Q: The target is a ribonuclease P protein component from Microthrixaceae, or possibly one domain of it: MPSSQGSRPPVGLTWRLTGRQAFHSLRRAGRKGHSGPVTVISAPSSAARPRVAFALSRKVGTAVTRNLIRRRLRALMSEAEQQGRLPINDYLIVGAPAITTLSYPQLRDHLSAAVRSANRPRSGVAR
The binder is an antibody Fv, starting from these VH and VL sequences: VH: QVQLKESGPGLVAPSQSLSITCTVSGFSLTSYGVHWVRQPPGKGLEWLGVIIRSGYTYYNSALMSRLSINRDNSKSQVFLKLNSLQTDDTAIYYCARTDDGRYLGFDYWGQGTLVTVSA VL: DIQMTQSPASLSASVGETVTITCRASENIYDYLAWYQHKQGKSPQLLVYNADDLAEGVPSRFSGSGSGTQFSLKINSLQPEDFGSYYCQHINIRSSTFGGGTKLEIK

Predicted starting complex, target first:
Amino acid sequence: MPSSQGSRPPVGLTWRLTGRQAFHSLRRAGRKGHSGPVTVISAPSSAARPRVAFALSRKVGTAVTRNLIRRRLRALMSEAEQQGRLPINDYLIVGAPAITTLSYPQLRDHLSAAVRSANRPRSGVAR
Amino acid sequence: QVQLKESGPGLVAPSQSLSITCTVSGFSLTSYGVHWVRQPPGKGLEWLGVIIRSGYTYYNSALMSRLSINRDNSKSQVFLKLNSLQTDDTAIYYCARTDDGRYLGFDYWGQGTLVTVSA
Amino acid sequence: DIQMTQSPASLSASVGETVTITCRASENIYDYLAWYQHKQGKSPQLLVYNADDLAEGVPSRFSGSGSGTQFSLKINSLQPEDFGSYYCQHINIRSSTFGGGTKLEIK
Repeated sequence: MPSSQGSRPPVGLTWRLTGRQAFHSLRRAGRKGHSGPVTVISAPSSAARPRVAFALSRKVGTAVTRNLIRRRLRALMSEAEQQGRLPINDYLIVGAPAITTLSYPQLRDHLSAAVRSANRPRSGVAR
Repeated sequence: QVQLKESGPGLVAPSQSLSITCTVSGFSLTSYGVHWVRQPPGKGLEWLGVIIRSGYTYYNSALMSRLSINRDNSKSQVFLKLNSLQTDDTAIYYCARTDDGRYLGFDYWGQGTLVTVSA
Repeated sequence: DIQMTQSPASLSASVGETVTITCRASENIYDYLAWYQHKQGKSPQLLVYNADDLAEGVPSRFSGSGSGTQFSLKINSLQPEDFGSYYCQHINIRSSTFGGGTKLEIK
């Protein structure tokens, strides 16, 4: 394989988590992390880059509000990927209603903490 | 079960190129990243670069003009090439594995191979 | 590029003492920090990951702490087999940076 493919860093989150099976597998087998109103579910993936989906119920707010929160979460996940801080997994990001009260920096901190918690292995890392 | 093993030339002359092969077993290169690390005599560990499970590569900025990493997934091999060798490239060279889905550090290492660059 | 500043560079201590090694990152690395023990003639061995999670099989006298830019490795009740070098490491998907190392010598 030419090294040029491997030398190019991933660009932002242009990959969407799609397909019923991917969502189903993630909900069944994913590991959860929580921080404030943010829950992240992550699961292993064979994809080349992280894939992200969002679950914001109508209890979070209007469609306009939910779309705003989704845009902020997507931007924050893209930022993490570009900085090399986002492990290559499938992610579902779930927001509780209180998520609408967070400033952008507060949302970043909670999302980052939830992602790290979701990816943290349970005991047993060898050597 | 999980193993990595480096195979290198031992002794190489200055200005030539170094090629080291890391042969892995017990895991797929498409599921884990493989990093390269070296340790010059009497000095600390120096990270060289990585090929992540997707095949993208990233390098230590100080060495990136001379360094390339490639792999052959069907042979379970990762290759390190370092061009324009100097005597201060003398070091023990290691390959090590990481789980690209976690921030675990390097959980398995090869035993290392000494490469001496001298005239 | 992220710089990791590790101190002290060398340390002498007696069996039974408690020692602490510190590591400072040039920017926020959250808890993406690992610690290694490296004995001469051996491969490095992972001790701690995620700043404070102990790797499998590592004695409980080792512990890691910290987040952000300040991190520590503590070794309680030092044993003869603990001498050697210790390294902190920042790791992410795209890169890694080791600290300069700490040589621990037993008196």
Where does it sit?

A: VH loops meet the target's N-terminal stretch, S45 to A48, and the loop from G84 to N89. VL meets E81 to P87, R116 and R120, and both chains touch the C-terminal tail. Antibody residues are labelled VH or VL and numbered sequentially along each chain; unlabelled residues are the target's. All structures and binding outcomes here are predictions, not measurements.

Q: The first mutant combines VH Y58F, VH D107K and VL E56D. VH Y58 rests on P9, VH D107 grazes the tail, and VL E56 hydrogen-bonds with V125, backbone to backbone. What happens?

A: It ranks far below the start, with no reliable placement on the target. A lysine near R127 could be repelled, but without a dependable structure the cause stays open.

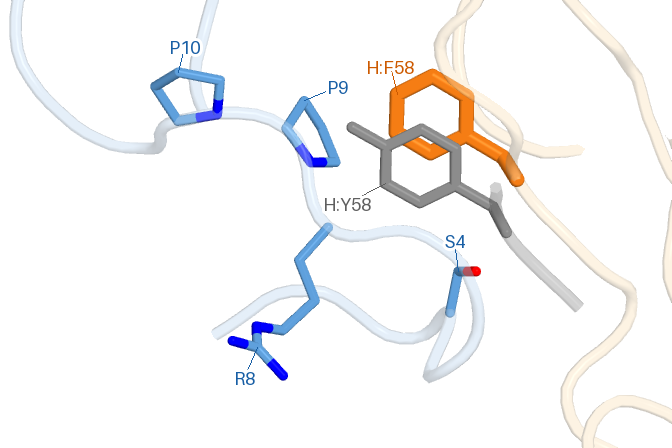
VH Y58F is shown near R8, P9 and P10, with the old side chain gray, the new one orange and target residues blue. Each close-up shows one of several predicted models, with close polar atoms joined by dashes; the description keeps to bonds found in a majority of the models.

Q: What about VH R102A with VL D31E? VH R102 lies against P121, and VL D31 forms a salt bridge with R116.

A: Predicted binding is essentially unchanged, so the start remains the current lead. The alanine only brushes P87 and N119, while the glutamate keeps the salt bridge. The long VH arginine appears dispensable in this setting.

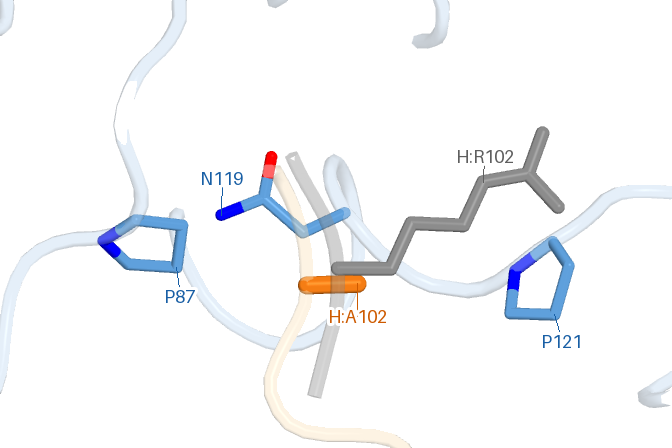
VH R102A is shown with P87, N119 and P121.

Q: Next come VH Y103L and VL I93L. The tyrosine hydrogen-bonds to the backbone of G84 to L86 and touches R85 and P87. The isoleucine has a backbone bond to G84 and touches G84 and P87.

A: This mutant comes out ahead in the prediction and becomes the current lead. The antibody shifts, with VH L103 against P87 and VL L93 reaching I88 while keeping its G84 bond. VH Y58 and VH Y59 gain contacts with R8 and Q5, respectively. Leucines may suit this nonpolar patch well enough to offset the lost tyrosine bonds, though neither change is tested alone.

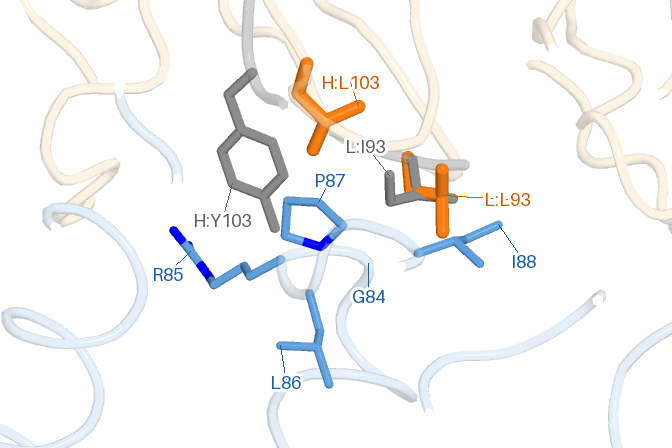
VH Y103L and VL I93L are shown along the loop from G84 to I88.

Q: How do VH Y58H and VH D100Y fare? VH Y58 now covers R8 and P9, and VH D100 touches I88 and bonds to its backbone.

A: Computed binding goes down sharply. The histidine has no stable contact, the new tyrosine scarcely reaches P87 and I88, and neighboring VH residues lose contacts with Q5 and S7 as the antibody moves. Losing both the I88 bond and these N-terminal contacts probably explains the drop.

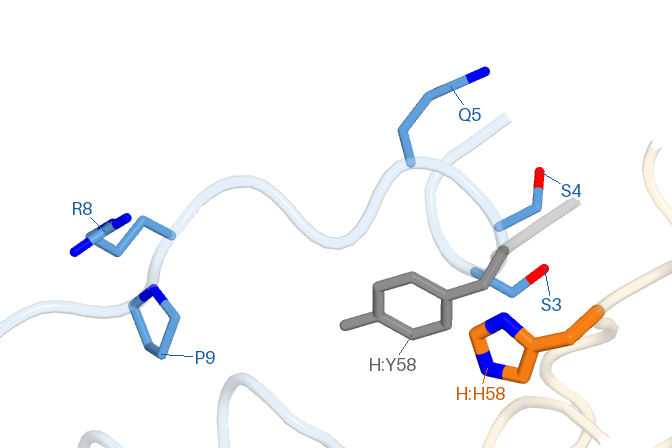
VH Y58H is shown with Q5, R8 and P9.

Q: And VH R53F with VL N92Y? VH R53 touches I88 and hydrogen-bonds to the backbone of S45 and A47; VL N92 bonds to the backbone of Q83 and G84.

A: The mutant ranks lower than the current lead. The phenylalanine still touches I88 and the tyrosine lies against G84 and R85, but neither keeps those hydrogen bonds. Exposed backbone likely needs a well-placed polar partner at one or both spots.

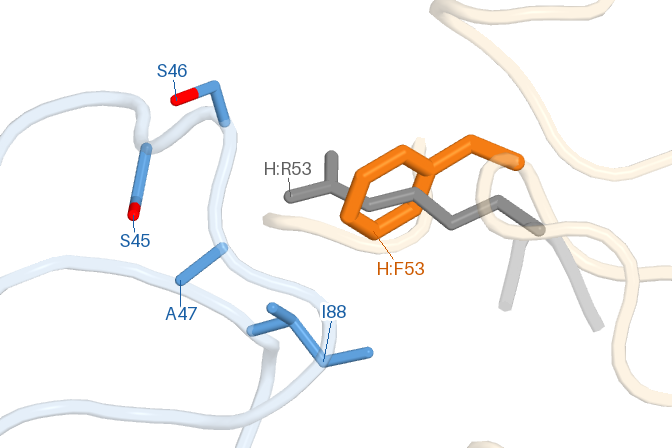
VH R53F is shown beside S45, A47 and I88.

Q: Suppose the changes are VH R102E, VL N92Q and VL R94S. VH R102 touches P121 near the like-charged R31. VL N92 bonds to Q83 and G84, and VL R94 to the backbone of E81 and Q82.

A: Predicted affinity falls steeply. The glutamate hardly engages R31, the glutamine only skims G84 and R85, and the serine bonds to G84 instead. The antibody shifts, plausibly because VL loses its hold on the helix end at E81 to Q83.

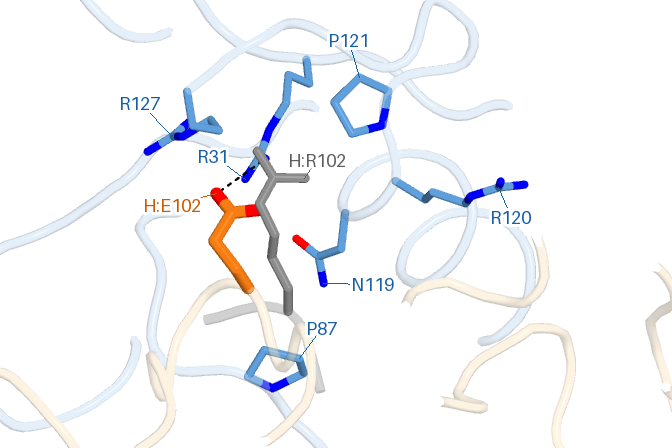
VH R102E is shown with R31, P121 and R127.

Q: What follows from VH D100Y, VH L104P and VL R94K? The old residues contact I88, P121, and the E81, Q82 and G84 patch, respectively.

A: It comes out behind in the prediction. The tyrosine again loses the I88 bond, and the proline has no lasting contact, while the lysine still bonds to Q82. The VH changes look the likelier cause, since proline in particular restricts a loop's shape.

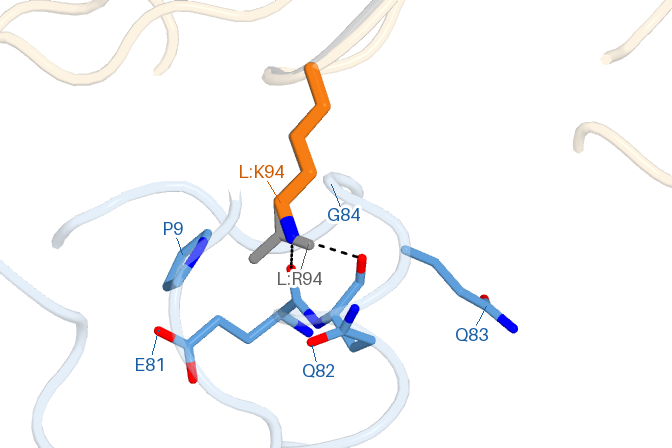
VL R94K is shown with E81, Q82 and G84.

Q: Consider VH Y56F, VL E27Y and VL Y30W. VH Y56 lies along S7 to P9, VL E27 has no regular contact, and VL Y30 touches R85 and S112.

A: The ranking is about level, and the current lead stays. In a shifted arrangement, the phenylalanine keeps only R8, the tryptophan adds R116, and VL Y27 remains out of contact. Gains and losses may cancel, or these positions may simply tolerate different rings.

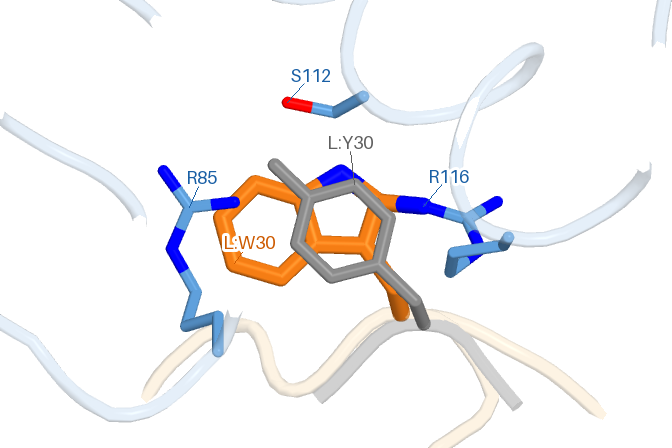
VL Y30W is shown with R85, S112 and R116.

Q: What of VH L104I with VL N92Q? The leucine touches P121, and the asparagine bonds to Q83 and G84.

A: Predicted binding is reduced. The isoleucine adds V125, but the glutamine keeps only Q83, and VH loses contacts with S7 and R8 as the antibody moves. The longer amide may fit poorly beside G84, although its effect is not isolated.

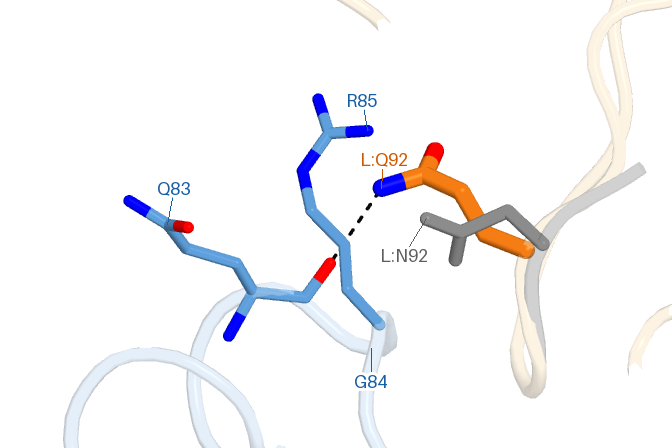
VL N92Q is shown beside Q83, G84 and R85.

Q: Now take VL D31E, VL L93N and VL R94L. VL D31 pairs with R116 and R120, VL L93 contacts G84 and I88, and VL R94 bonds to E81 and Q82.

A: This mutant ranks much lower. The glutamate pairs with R116 alone, and the asparagine keeps its predecessor's contacts and adds a bond to L86. The new leucine touches only G84, and the antibody shifts. Its side chain cannot hydrogen-bond to the helix end, which is a plausible cause.

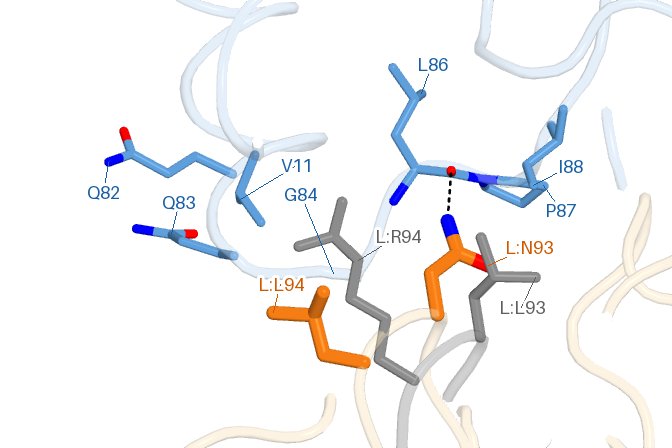
VL L93N and VL R94L are shown with Q82, G84, L86 and I88.

Q: How about VL D53S with VL R94K? The aspartate forms a salt bridge with R120, and the arginine holds E81, Q82 and G84.

A: Predicted affinity rises, and both changes pass into the current lead. The serine hydrogen-bonds to R120. The lysine preserves the arginine's contacts despite sitting near the like-charged R8. A positive group generally suits the backbone carbonyls at a helix end, but these contacts do not explain the gain.

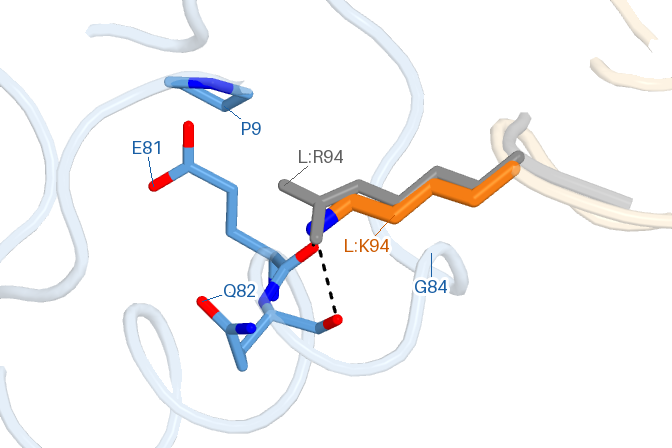
VL R94K is shown near P9, E81, Q82 and G84.

Q: Then there are VH R53Y, VH L104V and VL I29T. VH R53 bonds to S45 and A47 and touches I88, VH L104 touches P121, and VL I29 has no consistent contact.

A: Computed binding goes up, making this the current lead. The tyrosine keeps I88 and the A47 bond, the valine touches both P121 and V125, and the threonine stays out of contact. Unlike phenylalanine, tyrosine offers a hydroxyl along with its ring, which may help. The credit cannot be divided among the changes.

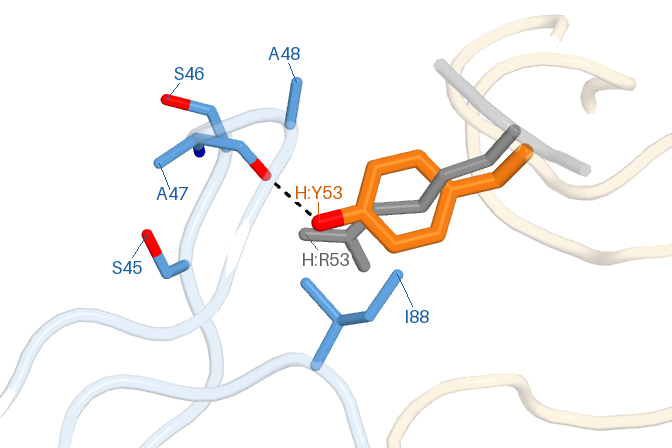
VH R53Y is shown with S45, A47 and I88.

Q: What do VH Y59T and VL E56D do? The tyrosine rests on S4 and Q5, and the glutamate has its backbone bond to V125.

A: Predicted binding holds roughly steady, and neither change is kept. The threonine loses the N-terminal contacts, while the aspartate retains the bond and touches G124 and V125. A bond between backbones presumably depends little on which acid is present.

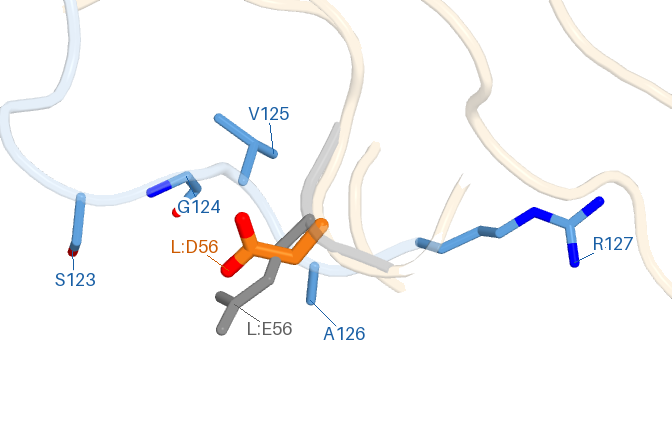
VL E56D is shown along the tail from S123 to R127.

Q: And VH G101N with VL S53D? The glycine's backbone bonds to N89, and the serine bonds to R120.

A: The mutant ranks about the same, leaving the current lead in place. The asparagine keeps N89 and adds a bond to I88's backbone, and the aspartate restores the R120 salt bridge. With no net gain from these, R120 seems content with either partner.

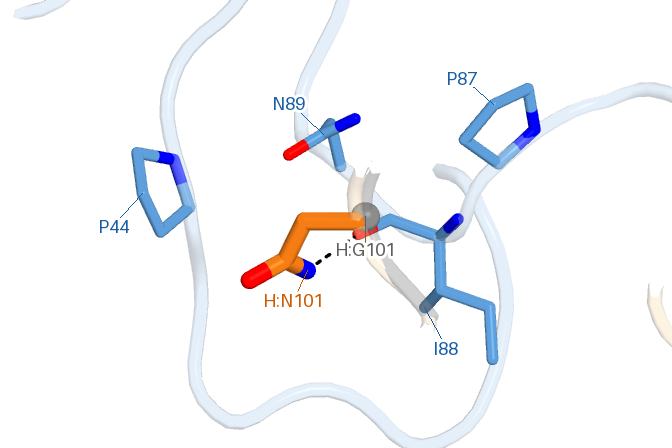
VH G101N is shown with P87, I88 and N89.

Q: Where do VL Y32F and VL K94N land? The tyrosine lies against R85 and R116, and the lysine bonds to Q82 and touches G84.

A: They come out far behind in the prediction. The phenylalanine keeps both arginine contacts, but the asparagine hardly reaches Q82 to G84. That points to the shorter, uncharged side chain at VL 94, though the missing hydroxyl could also matter.

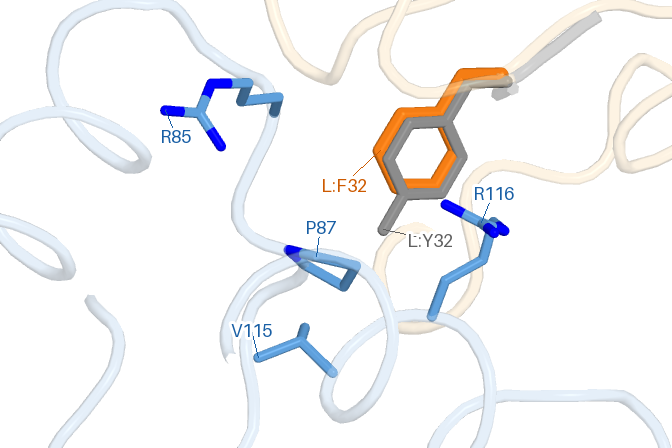
VL Y32F is shown with R85 and R116.

Q: What about VH Y53F, VL D31V and VL N92F? The old residues bond to A47's backbone, R116's side chain and Q83's backbone, respectively.

A: Computed binding goes down a long way, and no trustworthy complex emerges. Each change removes a polar group, so lost hydrogen bonds and charge pairing are a reasonable guess.

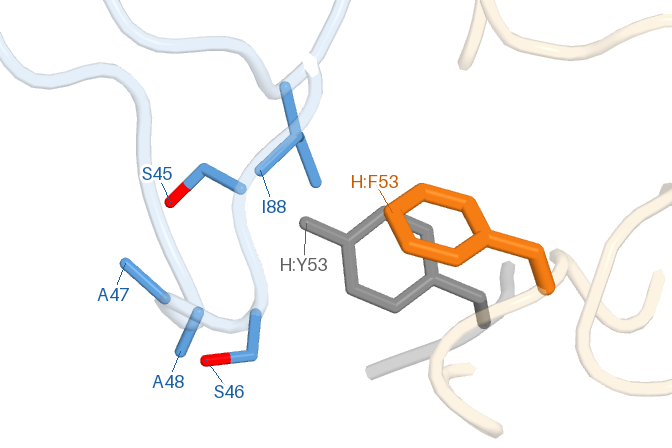
VH Y53F is shown near A47, A48 and I88.

Q: Which design is best overall?

A: The current lead, which ranks far above the start and has a confidently predicted interface. It carries VH R53Y, Y103L and L104V, and VL I29T, D53S, I93L and R94K.
Its sequences are: VH: QVQLKESGPGLVAPSQSLSITCTVSGFSLTSYGVHWVRQPPGKGLEWLGVIIYSGYTYYNSALMSRLSINRDNSKSQVFLKLNSLQTDDTAIYYCARTDDGRLVGFDYWGQGTLVTVSA VL: DIQMTQSPASLSASVGETVTITCRASENTYDYLAWYQHKQGKSPQLLVYNADSLAEGVPSRFSGSGSGTQFSLKINSLQPEDFGSYYCQHINLKSSTFGGGTKLEIK

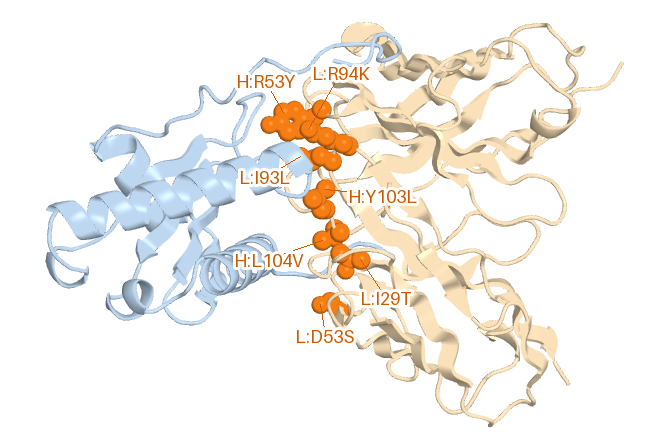
The whole final complex is shown with the target pale blue, the binder pale orange and side chains that differ from the start as orange spheres.

Q: So what does this target want from a binder?

A: The predictions favor a close fit along E81 to N89: lysine or arginine at VL 94, asparagine at VL 92, and aspartate at VH 100 with its backbone bond to I88. They favor leucines at VH 103 and VL 93 around P87 and I88, tyrosine at VH 53 for A47 and I88, and valine at VH 104 for P121 and V125. R116 is best met by an acid at VL 31 with aromatic neighbors, while R120 accepts serine or aspartate at VL 53.

Since changes always come in groups, the cautions are inferences. The predictions discourage short or nonpolar side chains at VL 94, larger ones at VL 92, tyrosine at VH 100, proline at VH 104, phenylalanine at VH 53, and replacing VH Y58.